The target is ketohydroxyglutarate aldolase from Pseudonocardiaceae.

Target sequence: MDRAADRKVVVLISEPALHDVEDVVSRLKQAGMAVDAVQAVLGTVTGSAPADVVAGLRAVPGVLDVELQRDLGTR

Starting binder: EDIEFLELLSDEEFLKFLDAIIDAKKSGSPEVEYLFSLAKEYLERRLEQNPDDKWARVVLRRLEKILKAQ

Predicted complex (target, then binder):
């Protein structure tokens, strides 16, 4: 039920944007990401987004990449 | 072994754990140093299983920089 449309993701913030993490997080939220947590020193943002939104997150200024979180076990 | 506990965490839970121990590093606790070594080993094992795991590679490199700076 909770996985119908949303994908758990990790967003990597680019090295130059590490001093602007809050701005990057705001842009991610505006692009449709539901942000669960921010690891500012690591430059990661964890949360979820609809599958069709994930590609758009990669286009957000300050984002190095977006990766799907792995399921534990067989996947 | 202690690393097996980390292997049970989701990616988000692991990153939250790592963020918390980075914050605790400024306290100088020897227990925190041990936890860093476990987190580093976990990331290294993850990269052995999948060398194309980009966020694990980036996070490991950033962790190494953090440890080197202090």
């Amino acid at each position: 039920m909770d996985r119908a449309a949303d994908r758990k993701v990790v967003v990597l913030i680019s090295e130059p944007a590490l001093h602007d993490v809050e701005d990057v997080v705001s842009r991610l939220k505006q692009a449709g990401m539901a942000v669960d947590a921010v690891q500012a020193v690591l430059g990661t943002v964890t949360g979820s987004a609809p599958a069709d939104v994930v590609a758009g997150l990669r286009a957000v200024p300050g984002v190095l990449d977006v990766e799907l979180q792995r399921d534990l076990g067989t996947r | 072994e202690d690393i097996e506990f980390l292997e049970l965490l989701s990616d988000e839970e692991f990153l939250k754990f790592l963020d918390a121990i980075i914050d605790a590093k400024k306290s100088g606790s020897p227990e925190v140093e041990y936890l860093f070594s476990l987190a580093k080993e976990y990331l290294e094992r993850r990269l052995e299983q999948n060398p194309d795991d980009k966020w694990a590679r980036v996070v490991l490199r950033r962790l190494e920089k953090i440890l080197k700076a202090q």

All structures and outcomes here are computational predictions, untested by experiment.

## Variant 1: Q49V/D52G

The binder mutations Q49V/D52G leave predicted affinity about the same. Neither position 49 in helix 3 nor position 52 in the following loop has a steady contact with the target, before or after mutation. The starting design stays.

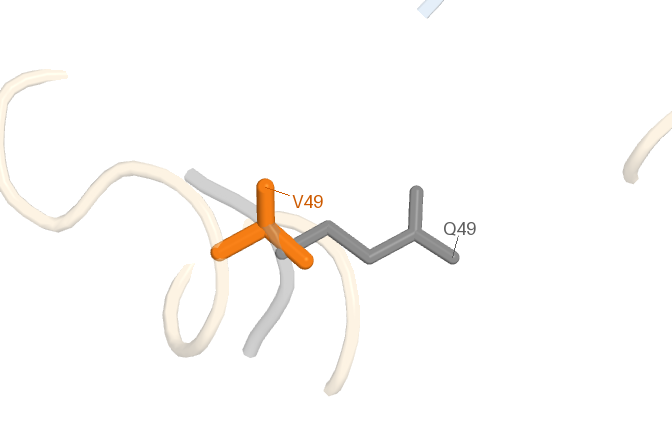
Q49V, with the old side chain gray and the new one orange; target residues, blue in close-ups, are too distant to appear here. Only one of the repeated predictions is pictured each time, with dashes for its possible hydrogen bonds; some don't hold up in repeat predictions, and the text doesn't count them.

## Variant 2: L18F/V59L

L18F/V59L is predicted to diminish binding and is dropped. In helix 2, F18 packs against target L42 as leucine did. In helix 4, L59 rests on target L42 and T44, which valine only grazed. However, binder E12 loses its contacts with target T46 and Q69, and binder I22 leaves target L42. The added bulk may shift the binder, though neither mutation is isolated.

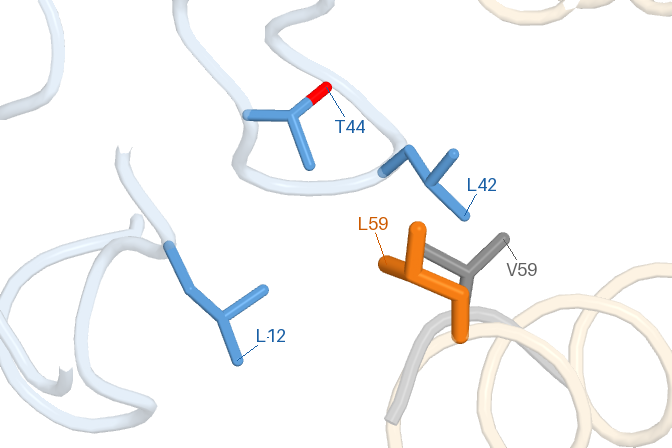
V59L beside target L12, L42 and T44.

## Variant 3: L18Q/R62H

With L18Q/R62H, predicted affinity falls sharply, and the pair is discarded. Binder L18 originally lies against target L42. R62, in helix 4, hydrogen-bonds to the backbone of target I13, L42 and G43, forms a salt bridge with target E15 and touches target L18. The variant cannot be placed reliably on the target, so its contacts are unknown. Losing a nonpolar side chain and losing arginine's reach could both contribute.

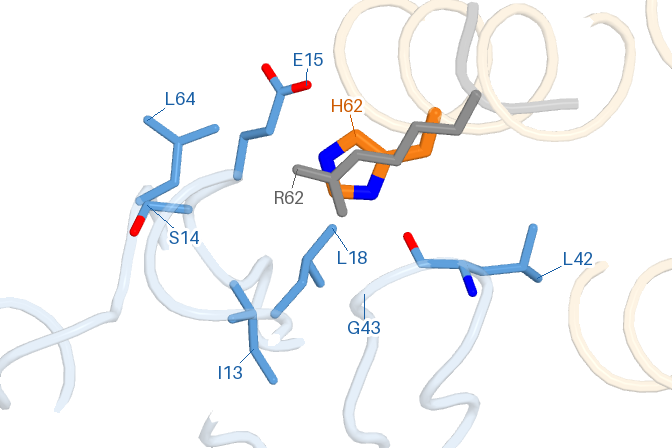
R62H among target I13, E15, L18, L42 and G43.

## Variant 4: K16V/W55L

K16V/W55L is predicted to boost binding and becomes the best design so far. In helix 2, V16 gives up lysine's salt bridge to target D36 and only brushes target A37 and Q39. In helix 4, L55 meets target V10, whereas tryptophan lay on target L12 and E67. Leucine may fit this nonpolar strand surface better, but the gain cannot be assigned to either mutation alone.

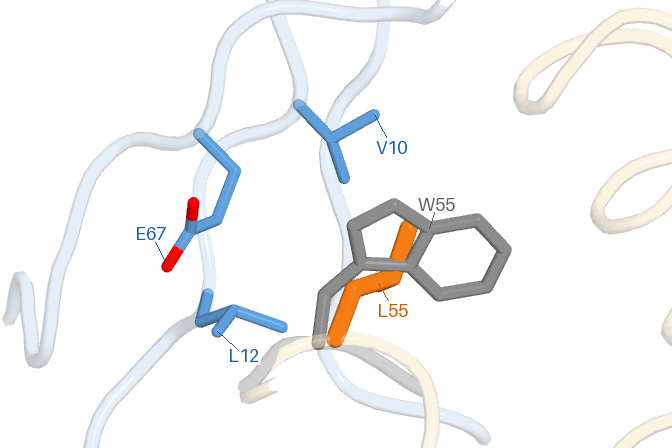
W55L with target V10, L12 and E67.

## Variant 5: E7V/V16Q

E7V/V16Q is computed to be roughly neutral and is not kept. Position 7, in helix 1, has no lasting target contact with either side chain. Q16 reaches further than valine, packing against target A37 and hydrogen-bonding to target Q39. That bond may do little more than replace one to water.

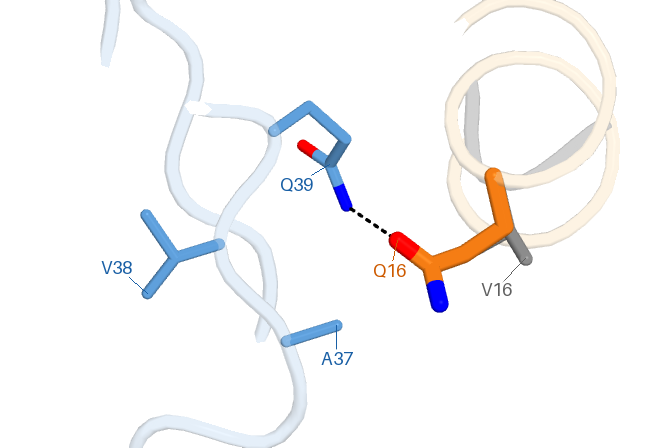
V16Q next to target A37, V38 and Q39.

## Variant 6: D19Q

Predicted affinity holds steady with D19Q, so the design is unchanged. In helix 2, Q19 keeps aspartate's contact with target Q39, and also packs against target V41 and hydrogen-bonds to its backbone. Binder I22 meets V41 too. The contacts do not explain why no gain follows.

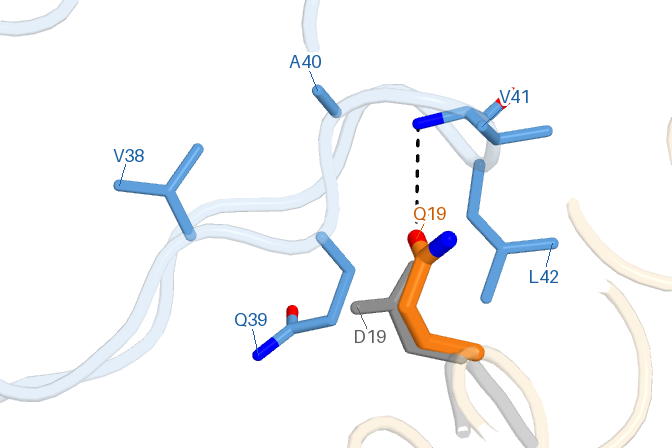
D19Q alongside target Q39, A40 and V41.

## Variant 7: D11S/E12K

D11S/E12K, in helix 2, is predicted to destabilize the complex and is set aside. S11 touches target Q69 as aspartate did. K12 retains contacts with target T46 and Q69 and relieves the like-charge pairing with target D36, but loses the salt bridge to target K8. Binder D53 also ends up near the similarly charged target E67. These last two changes may account for the loss, although D11S could contribute.

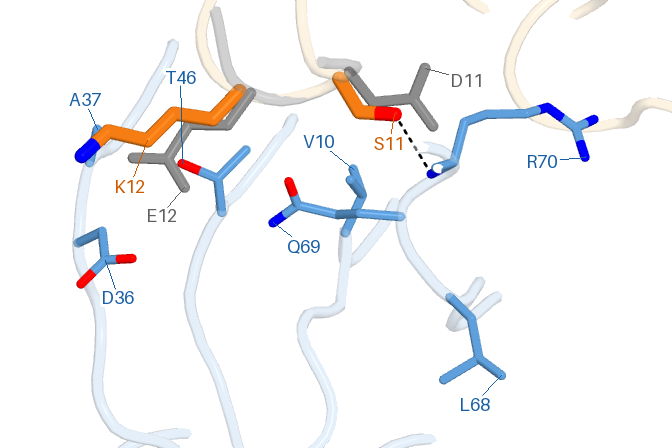
D11S and E12K near target D36, T46, Q69 and R70.

## Variant 8: E12Q/D19Q

E12Q/D19Q has little effect on predicted binding and is not adopted. Q12 loses both the salt bridge to target K8 and the repulsion from target D36, and hydrogen-bonds to target T46. Q19 adds packing against target V41 and bonds to the backbone of target A40 and V41. Since D19Q alone is also neutral, the gains and losses at position 12 probably cancel.

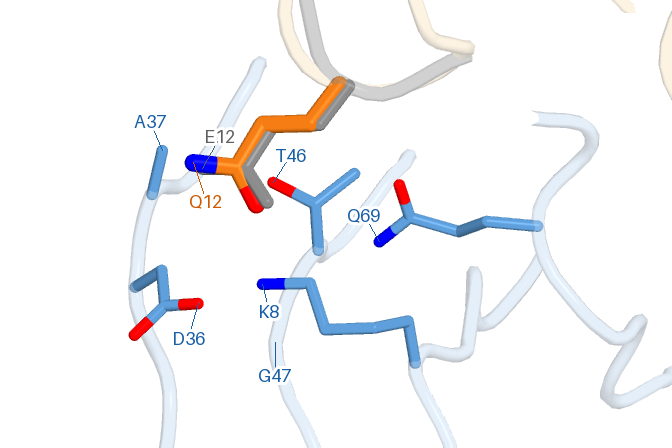
E12Q with target K8, D36, T46 and Q69.

## Variant 9: E12Q/V16N

The computed effect of E12Q/V16N is negligible, and neither mutation is retained. Q12 again exchanges glutamate's charge interactions for a hydrogen bond to target T46. N16 bonds to target Q39, which valine only skimmed. As with Q16, a polar contact here brings no evident benefit.

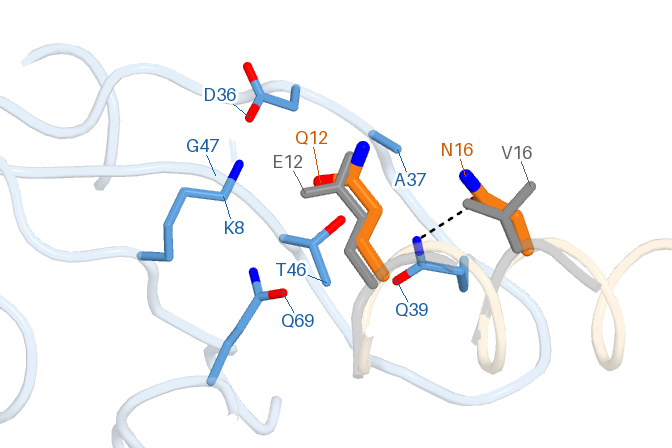
E12Q and V16N facing target K8, D36, Q39 and T46.

## Variant 10: E12Q/D19N

E12Q/D19N leaves the predicted stability of the complex much as it was and is not carried forward. Q12 repeats its bond to target T46, and N19 sits against target Q39 just as aspartate did. The two negative charges appear dispensable, at least when removed together.

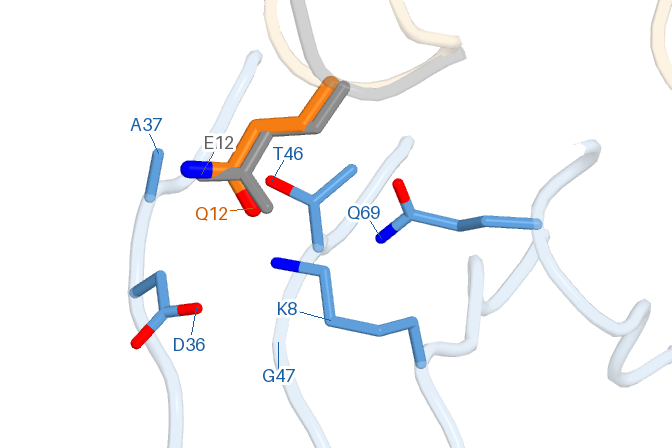
E12Q amid target K8, D36, T46 and Q69.

## Variant 11: K54R

With K54R, in helix 4, predicted affinity is essentially unchanged, and lysine stays. Arginine preserves the salt bridge to target D65 and the packing against target L12. Both side chains offer a nonpolar stem and a positive tip, which likely makes them interchangeable here.

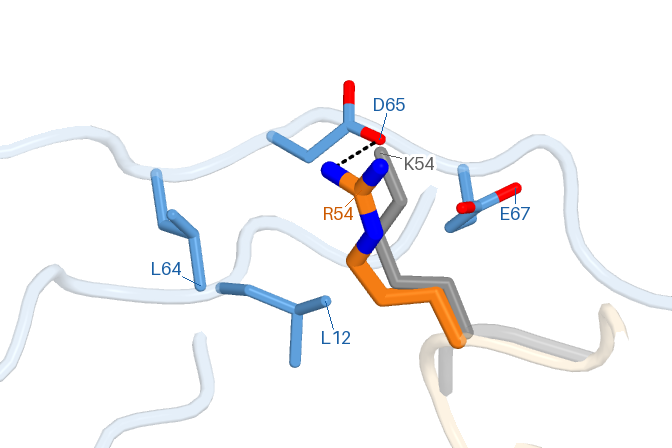
K54R beside target L12, D65 and E67.

## Variant 12: R62F

R62F is computed to be strongly unfavorable and is rejected. Phenylalanine leans on target L42 but cannot reproduce arginine's hydrogen bonds to the target backbone or its salt bridge to target E15. Binder K54 and V58 also lose target L12, and binder I66 loses target V41. This single mutation suggests that R62 anchors much of helix 4.

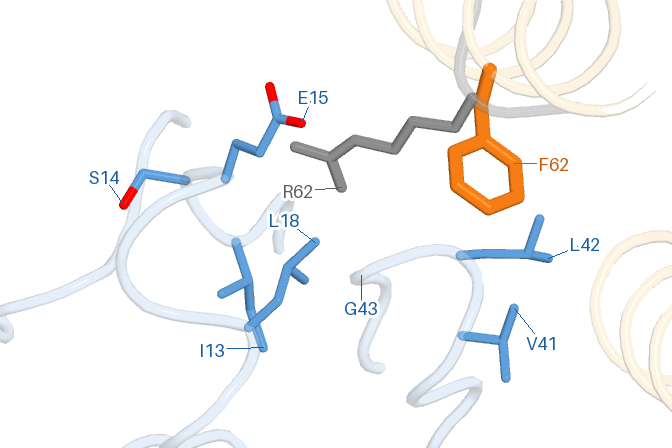
R62F surrounded by target I13, E15, L42 and G43.

## Variant 13: D19T/K65R

Predicted affinity rises with D19T/K65R, making this the best design so far. Position 19 shifts its packing from target Q39 to V41, a plausible partner for threonine's methyl group. In helix 4, R65 forms a salt bridge with target E15, which lysine scarcely reached. Binder E12 also gains a hydrogen bond to target T46, and binder I22 meets target V41. Either mutation, or both, may be responsible.

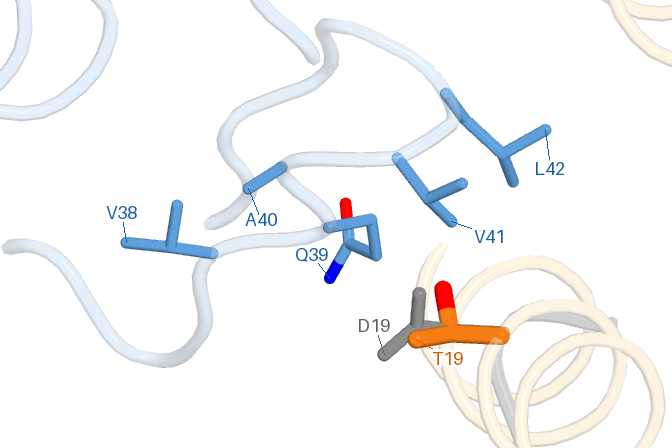
D19T near target Q39, V41 and L42.

## Variant 14: K54T/L55M

K54T/L55M makes no clear difference to predicted binding and is left out. T54 gives up the salt bridge to target D65, instead touching target L12 and hydrogen-bonding to target E67. Position 55 moves from target V10 to L12, and binder R61 gains a salt bridge to target E15. The new contacts seem to compensate for the old.

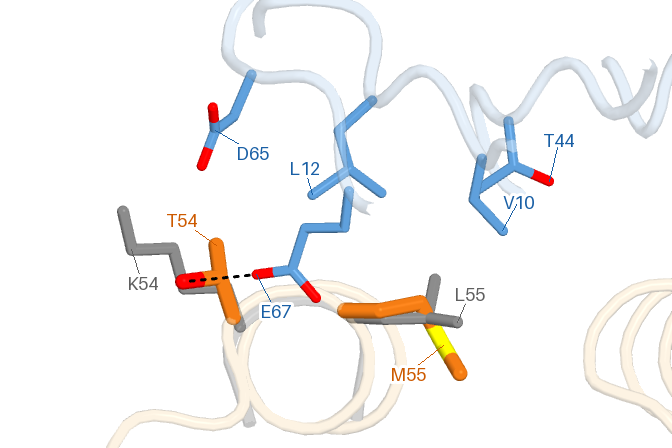
K54T and L55M with target V10, L12, D65 and E67.

## Variant 15: L8F/R62Y

Predicted affinity falls with L8F/R62Y, which is not kept. In helix 1, F8 just grazes target L72, where leucine had no steady contact. Y62 hydrogen-bonds to the backbone of target I13 and E15 and packs against target E15, L18 and G43, but lacks arginine's salt bridge and its bonds to target L42 and G43. Tyrosine's hydroxyl may partly substitute for arginine, softening the loss relative to R62F, though L8F clouds the comparison.

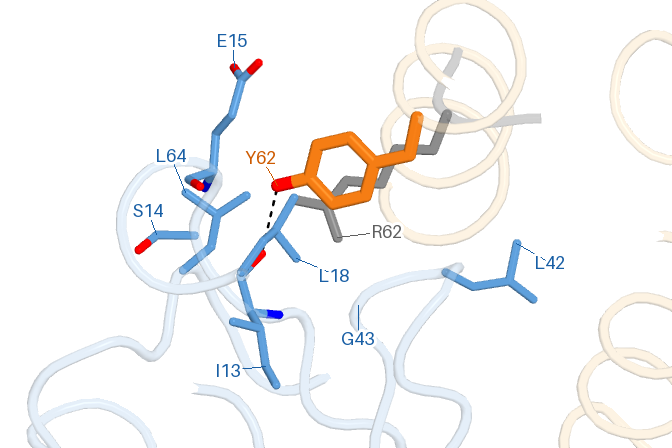
R62Y among target I13, E15, L18 and G43.

## Variant 16: E1S

E1S is predicted to stabilize the complex and joins the best design so far. Neither glutamate nor serine at the binder's N-terminus has a persistent contact with the target, so the contacts do not explain the gain.

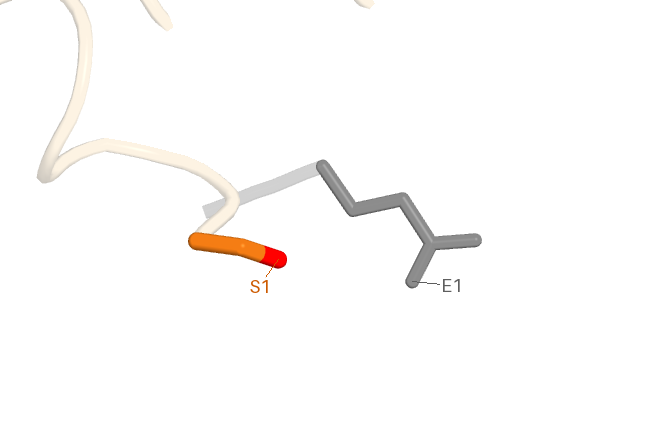
E1S, with the old binder overlaid on the new pose and no target residue near enough to draw.

## Variant 17: L9N/R62T

L9N/R62T is predicted to diminish binding greatly and is discarded. Loop position 9, previously without a steady contact, gains a backbone-to-backbone hydrogen bond with target L72. T62 touches target L42 but loses arginine's polar network, and binder K54 and V58 come away from target L12. The resemblance to R62F makes R62T the likelier cause.

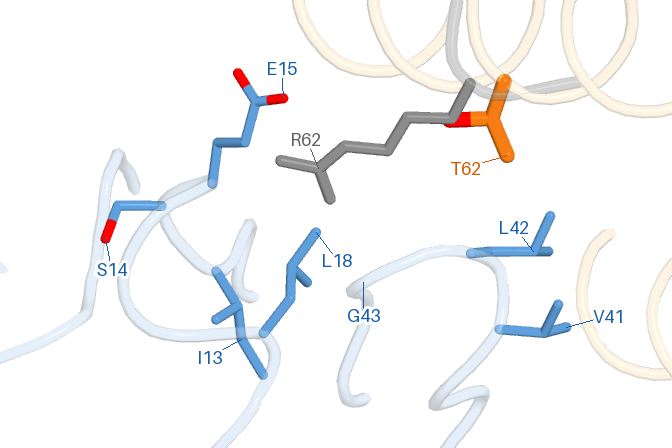
R62T beside target I13, E15, L42 and G43.

## Variant 18: V16N

V16N is computed to be about neutral, so valine remains. Asparagine turns a glancing contact with target Q39 into a hydrogen bond, while binder L15 loses its packing against target V10. This agrees with the earlier variants carrying an amide at position 16.

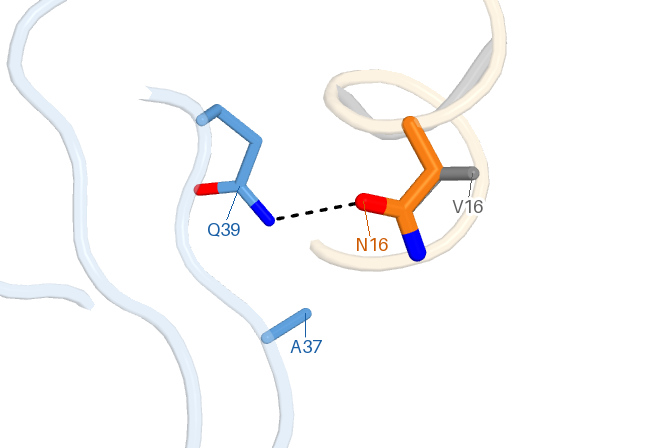
V16N next to target A37 and Q39.

## The final design and what the target favors

The best design overall carries E1S/K16V/D19T/W55L/K65R. Its predicted binding is far better than the starting design's, and its interface is modelled with confidence.

Final binder: SDIEFLELLSDEEFLVFLTAIIDAKKSGSPEVEYLFSLAKEYLERRLEQNPDDKLARVVLRRLERILKAQ

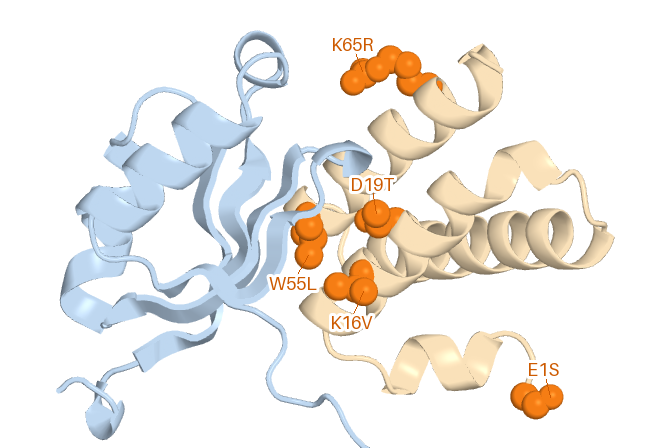
The final complex, with the target pale blue, the binder pale orange and the side chains that differ from the start as orange spheres.

Above all, the predictions favor arginine at binder position 62, where it bonds to the target backbone at I13, L42 and G43 and pairs with target E15. Every variant replacing it fares worse, although only phenylalanine is tested alone. Arginine at 65, also paired with E15, is favored together with threonine at 19 against target V41.

Around this anchor, the models place aliphatic side chains on the target's nonpolar surface. Binder L15, L55 and V58 cover target V10 and L12, while binder L18, I22 and I66 cover target V41 and L42. Leucine at 55 with valine at 16 is preferred to the original tryptophan and lysine, whereas enlarging binder positions 18 and 59 together is disfavored.

The polar contacts elsewhere are more forgiving. Binder position 54 accepts lysine or arginine opposite target D65, or threonine when accompanied by M55. Position 12 accepts glutamate or glutamine, but lysine there, tested with D11S, is disfavored. Extra hydrogen bonds from positions 16 and 19 bring no clear predicted gain, so the predictions favor preserving the R62 network and the nonpolar fit over adding such bonds.